A binder for this site on the 3',5'-cyclic adenosine monophosphate phosphodiesterase CpdA from Cyanobacteriota had to reconcile different kinds of chemistry. The site's loops carried amides and charged groups, which are costly to bury without partners, close beside aromatic and aliphatic side chains. All structures and outcomes reported here were computed from a structural model and, though plausible, were not verified by measurement.

The target sequence was: MSPSSPLLVAQLSDLHLFSTPEQTLLGLQTMASFAAILDALRQLPQQPDVILLTGDLAQDESSAAYEQIAQRIAPLNIPTYWLPGNHDHSPSMASILNQPPIYLDKAFQMGGWQFLMLDSTVAQQVHGKFSAQHLEQLEQQLQANTNPTLIALHHPPVTIDSAWLDNLGLQNSEAFFAVVERYPHVKLAIFGHIHQQVEQHRRGIAYLSTPSTCVQFAPHQKTFALDETRPGFRLLQLYPDGTFESEVQRVQIDLPQLDVAAQGY

The starting design, a helical minibinder of 77 residues, was: MSPTRRKYIYKISQAYHVLKALVDVTDVTPEDLREFERLEREYERIYDSDSDDADELERLLRELRDLNKKIEEEDEQ

In silico complex, binder last:
Amino acid sequence: MSPSSPLLVAQLSDLHLFSTPEQTLLGLQTMASFAAILDALRQLPQQPDVILLTGDLAQDESSAAYEQIAQRIAPLNIPTYWLPGNHDHSPSMASILNQPPIYLDKAFQMGGWQFLMLDSTVAQQVHGKFSAQHLEQLEQQLQANTNPTLIALHHPPVTIDSAWLDNLGLQNSEAFFAVVERYPHVKLAIFGHIHQQVEQHRRGIAYLSTPSTCVQFAPHQKTFALDETRPGFRLLQLYPDGTFESEVQRVQIDLPQLDVAAQGY
Amino acid sequence: MSPTRRKYIYKISQAYHVLKALVDVTDVTPEDLREFERLEREYERIYDSDSDDADELERLLRELRDLNKKIEEEDEQ
Repeated sequence: MSPSSPLLVAQLSDLHLFSTPEQTLLGLQTMASFAAILDALRQLPQQPDVILLTGDLAQDESSAAYEQIAQRIAPLNIPTYWLPGNHDHSPSMASILNQPPIYLDKAFQMGGWQFLMLDSTVAQQVHGKFSAQHLEQLEQQLQANTNPTLIALHHPPVTIDSAWLDNLGLQNSEAFFAVVERYPHVKLAIFGHIHQQVEQHRRGIAYLSTPSTCVQFAPHQKTFALDETRPGFRLLQLYPDGTFESEVQRVQIDLPQLDVAAQGY
Repeated sequence: MSPTRRKYIYKISQAYHVLKALVDVTDVTPEDLREFERLEREYERIYDSDSDDADELERLLRELRDLNKKIEEEDEQ
């Protein structure tokens, strides 16, 4: 038996689905781009062992949007875990995204790794924050399980040189760092929210953002700006020794004209 | 939270924080700074009050975005 075989993880983020599949976000039908992402997953030479959904799954918080996610994910028969973003309605997610292969668990183990799916949302706010109680619970989990650890959250804990997005990120990043950076078995943190592919390294931890399955935001902007890069998702290979590899894949879809004059969404 | 408030409150939160970030990194005129401070007070009131008056919420969202666009255009000159 070869313990060196990696666990293949797919991260999908910022789906922004609507109750009506034809609805657009900033000119893009988000259900159509999500379908293209799922087609790409089906065509991978090796199917992922697990799917992580890292928030902003529904734009309109509708039960119908979450039901569409469940209907489209279930035929893949890949264990799927999720966390909320600032556009999501957590009670609806929990009531719908709870049938195999989609699970409610926010902490689990697979392939010799610990996975921690964190809720960084703040009621009625776009930005994120962790309460002191949340951070205390996170530290207890890290103390109790020393396996190589992947932390997932929606809001970026690092800044990316875009003033508007940095103001909408995790508001107490220093408190978050003070917890996770004390534990050498924390190897990476993955997140969404910024609709961009970014990688930073800090005190032995990789901080990785994943592009949206729909629209993308332009890097290095003082204020809101769309980018015309294609929808994407992240693949991770997690090795039992705590090493990993990461890549972003993009899909080709026919994009209608994006609303480049928009000031928000 | 009411459906009306939910339709607007996250857009308002985004528009406010985007505008605040732009104000923080741009040399704004005293007139624009005063307008931002007025809108900041309105944002704080709306956030604290649970208002679901669609006209009030839509107006605040529009005013935040209008000021952002004005400052952005002035910064580009």

Each step mutated the template, meaning the best design up to that point, and was judged against it.

With the first mutation, A21S, in place, predicted binding was far weaker than for the template. Ala21, on binder helix 1, had rested against the target's Ala163 and Asn167, whereas the serine variant could not be placed reliably. A hydroxyl may have been costly to bury in this close contact.

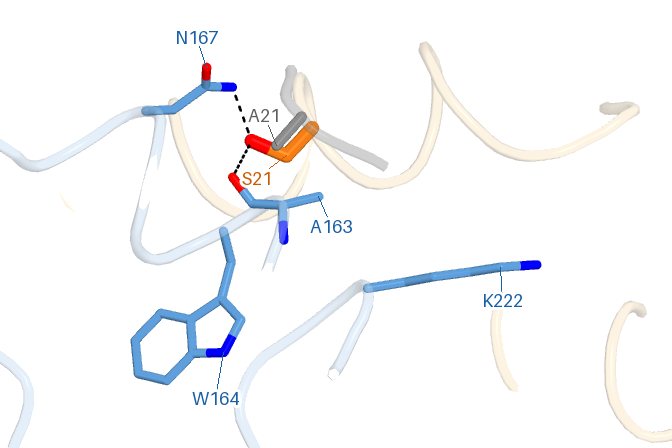
A21S is shown near target Ala163 and Asn167, with the old side chain gray, the new one orange and target residues blue. The close-ups each come from a single predicted structure, whose polar contacts are dashed; the description keeps to bonds found in a majority of the models.

The binder with R5S and S13W was predicted to underperform the template badly. On helix 1, Arg5 had hydrogen-bonded to target Gln124, and Ser13 to target Gln125 and the Val126 backbone. No dependable complex emerged. Tryptophan may have been too bulky for the serine's place, although the two mutations were not separated.

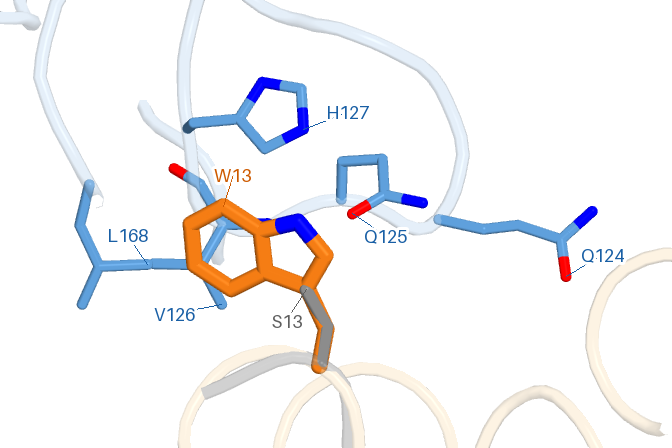
S13W is overlaid on the template's pose, beside target Gln125 and Val126.

The third step, V18T with R65Y, raised predicted affinity. On helix 1, Thr18 lay against target Trp164 and Thr223, as valine had. On helix 3, Tyr65 preserved the arginine's packing and backbone hydrogen bond with target Gln263. These unchanged contacts did not explain the gain or assign it to either mutation. Both were carried into the new template.

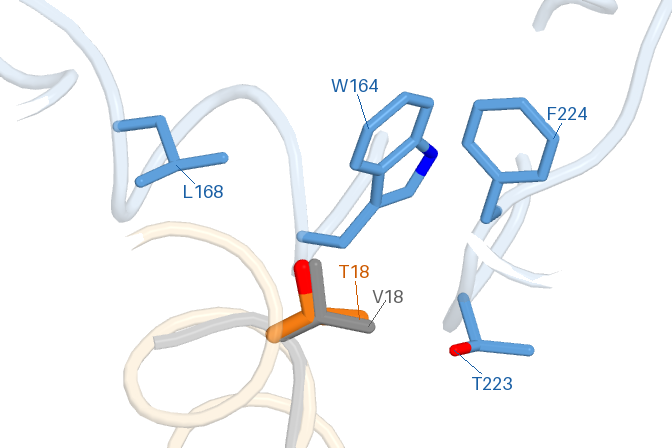
V18T is shown with target Trp164 and Thr223.

When introduced together, Q14L and K69M impaired modelled binding. Gln14, on helix 1, had packed against target Tyr265 and hydrogen-bonded to its backbone. Leucine gave up that bond and contacted target Trp164, Gly264 and Tyr265. Position 69, on helix 3, only grazed target Gln263 with either side chain. This step alone could not apportion the loss.

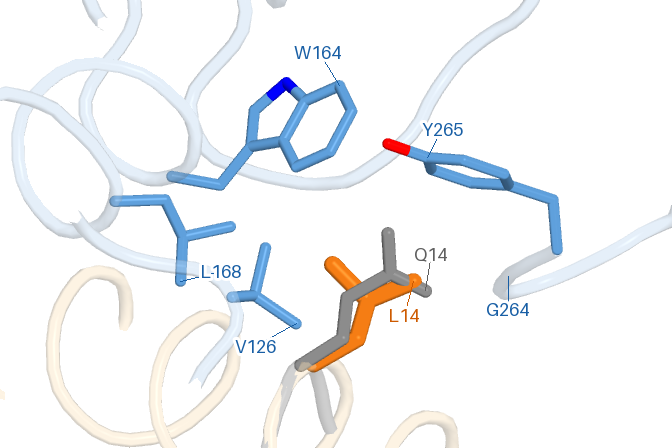
Q14L is shown with target Trp164, Gly264 and Tyr265.

The computed outcome for K20D with E42R, relative to the template, was a large loss. Lys20 on helix 1 had merely brushed target Asn167, and Glu42 on helix 2 had no persistent partner on the target. The variant had no credible binding mode, which such marginal contacts did not explain.

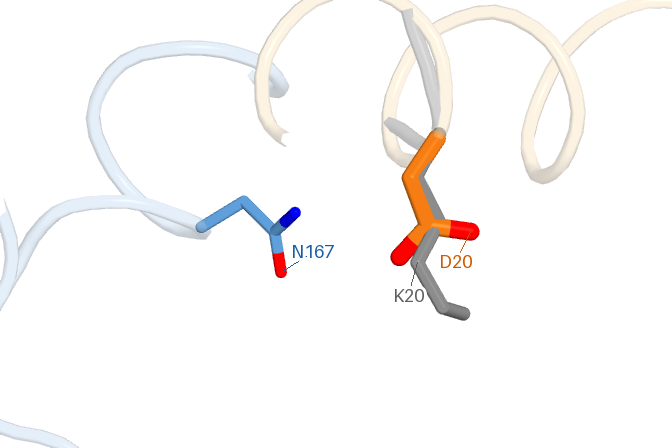
K20D is overlaid on the template's pose, near target Asn167.

With Q14L alone in place, predicted binding was about the same as for the template, which was retained. Leucine again traded the hydrogen bond to the target's Tyr265 backbone for added contact with Trp164 and Gly264. The nonpolar packing apparently just repaid the lost bond, which pointed to K69M as the liability in the earlier pair.

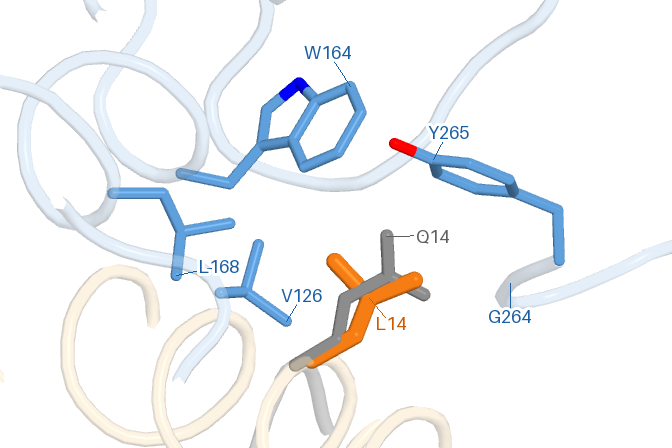
Q14L is shown among target Trp164, Leu168, Gly264 and Tyr265.

The binder with Y47M was expected to fall far short of the template. Tyr47, on helix 2, had lain against target Gln124 and Gln125, and with methionine the binder's position became uncertain. A flexible thioether was probably a poor replacement for a flat ring and hydroxyl beside these amides.

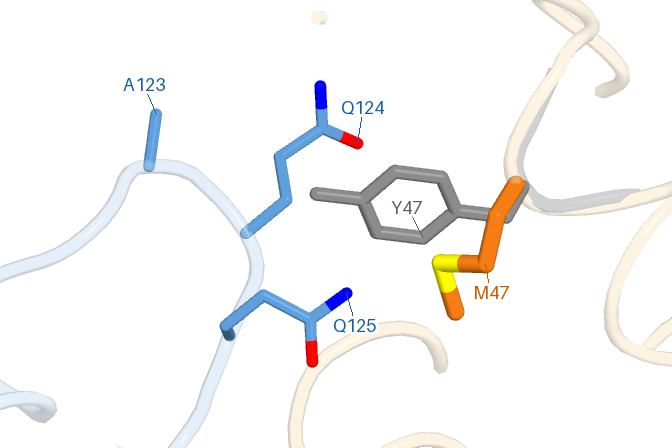
Y47M is overlaid on the template's pose, beside target Gln124 and Gln125.

The eighth step, K69M alone, sharply lowered predicted affinity. The binder's Lys69 had made only glancing contact with target Gln263, yet the variant could not be placed with confidence. This supported the suspicion about K69M, but the contacts explained neither the loss nor why it had been milder alongside Q14L.

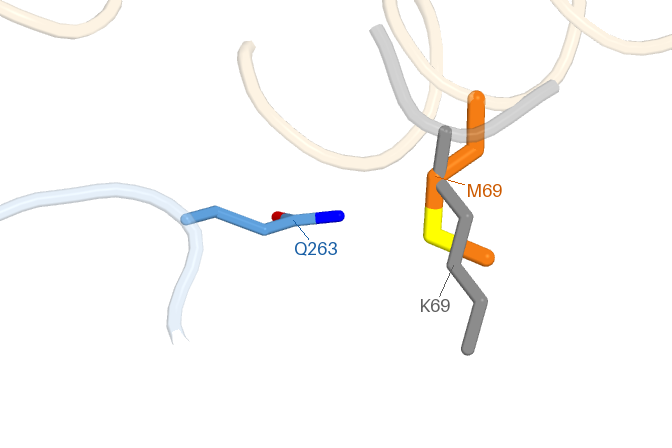
K69M is shown near target Gln263.

Introducing R5Y and Y47F greatly impaired modelled binding. The binder's Tyr5 still hydrogen-bonded to target Gln124, and its Phe47 still packed against Gln124 and Gln125. Elsewhere, however, hydrogen bonds disappeared between binder Ser13 and the target's Val126 backbone, and between binder Tyr43 and target Gln125. Either mutation might have shifted the binder against this loop.

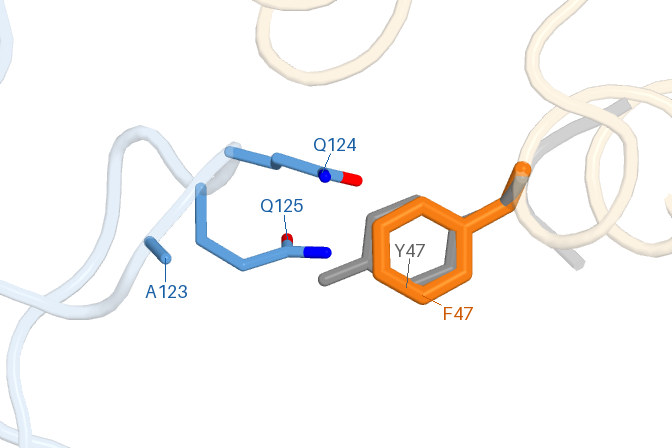
Y47F is shown with target Ala123, Gln124 and Gln125.

For Y10N with Y47L, the predicted outcome was a heavy loss against the template. Both binder tyrosines had contacted target Gln124 and Gln125, and Tyr10, on helix 1, had also hydrogen-bonded to the Gln124 backbone. No reliable arrangement was found for the variant, perhaps because the smaller side chains left this loop poorly supported.

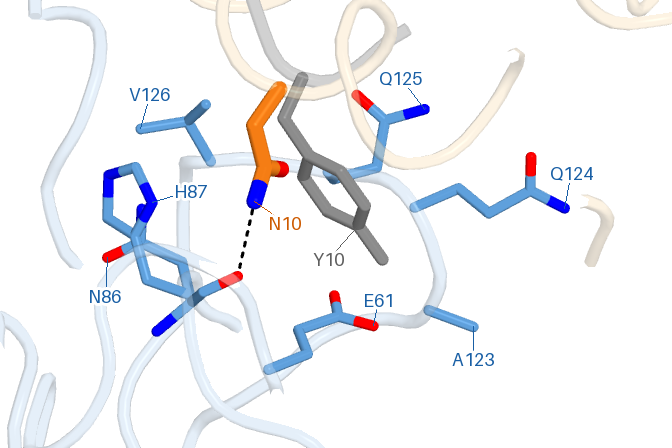
Y10N is shown with target Glu61, Gln124, Gln125 and Val126.

With R5K and E72S in place, computed binding was much weaker than for the template. The binder's Lys5 lacked the arginine's hydrogen bond to target Gln124 and found no other lasting partner. On helix 3, Ser72 scarcely reached target Thr223, against which glutamate had packed. Binder Ser13 also lost its bond to the target's Val126 backbone. Shorter reach at either mutated position may have been responsible.

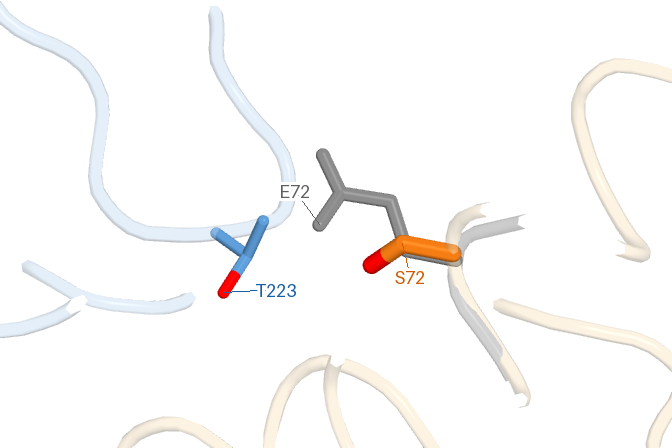
E72S is shown beside target Thr223.

The binder with I9W and T26N underperformed the template by a wide predicted margin. Ile9, on helix 1, had leaned on target Gln124, while Thr26, in a binder loop, had hardly met target Lys222. The variant gave no trustworthy complex. Crowding by tryptophan was plausible, but an effect of the loop mutation could not be excluded.

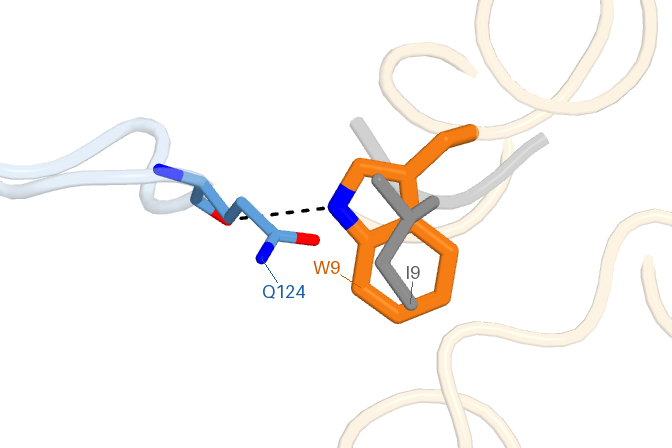
I9W is shown beside target Gln124.

The thirteenth step, Q14F, sharply raised predicted affinity. The binder's Phe14 gave up the glutamine's hydrogen bond but packed against target Trp164, Leu168, Phe224, Gly264 and Tyr265. Leucine had not engaged Leu168 or Phe224, so the larger ring probably filled this hydrophobic pocket well enough to outweigh the lost bond. Contacts with target Thr223 also rearranged: binder Leu22 gained packing and Glu72 a hydrogen bond, while Thr18 lost its packing there and Asn68 its hydrogen bond. Q14F joined the template.

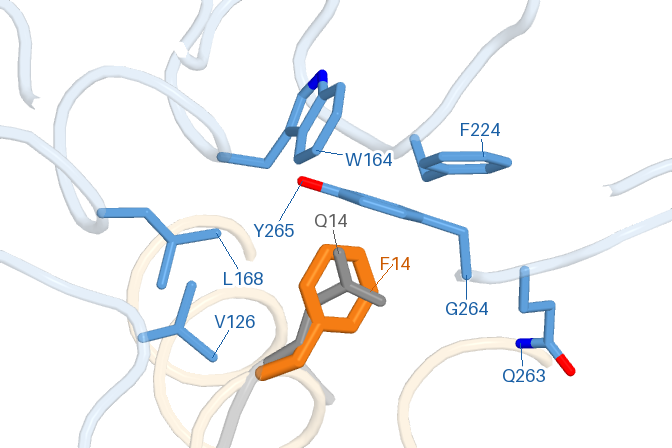
Q14F is shown among target Trp164, Leu168, Phe224 and Tyr265.

When introduced into this template, R6N and Y65H severely impaired predicted binding. On helix 1, Asn6 offered only a hydrogen bond to target Glu61, where arginine had provided packing and a salt bridge. The binder's His65 kept the backbone bond to target Gln263 but lost the packing. Binder Leu22 also parted from target Lys222, and binder Tyr47 from target Gln124. Removing the charge pair was a likely contributor, though it was not tested alone.

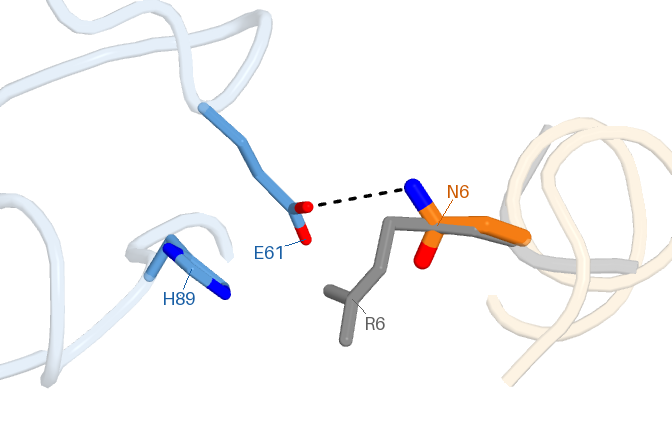
R6N is shown with target Glu61 and His89.

The modelled outcome for Y47N, compared with the template, was a loss. In this template, Tyr47 hydrogen-bonded to the target's Gln124 backbone and packed against Gln124 and Gln125. Asparagine formed only a hydrogen bond to target Gln125, which apparently did not replace the ring's packing and reach.

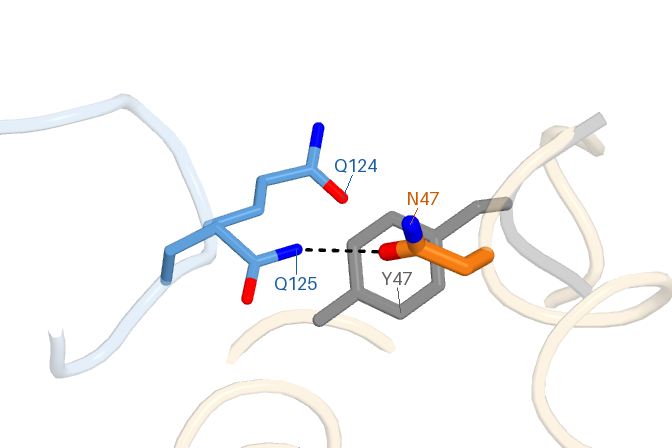
Y47N is shown beside target Gln124 and Gln125.

The best design overall carried V18T, R65Y and Q14F, and was predicted to bind far better than the starting design, with a confidently modelled interface.

Its sequence was: MSPTRRKYIYKISFAYHTLKALVDVTDVTPEDLREFERLEREYERIYDSDSDDADELERLLRELYDLNKKIEEEDEQ

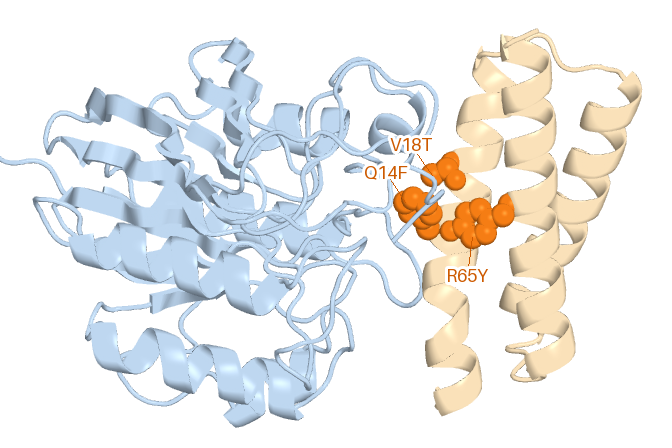
The whole final complex is shown with the target pale blue, the binder pale orange and the side chains that differ from the start as orange spheres.

Taken together, the predictions favored an aromatic ring at binder position 14, in the pocket lined by target Trp164, Leu168, Phe224 and Tyr265, where leucine merely matched glutamine. Nearby they preferred alanine to serine at position 21, and they supported the binder's Thr18 and Tyr65 as a pair. Along the target loop from Gln124 to Val126, they favored packing combined with hydrogen bonding, most clearly from binder Tyr47. Paired mutations suggested, less directly, keeping the binder's Arg5, Ile9, Tyr10 and small Ser13 on that loop, a cationic Arg6 opposite target Glu61, and Glu72 within reach of target Thr223. The predictions argued against crowding the glutamine loop, stripping away the tyrosines that faced it, or assuming that a peripheral binder residue such as Lys69 was free to change.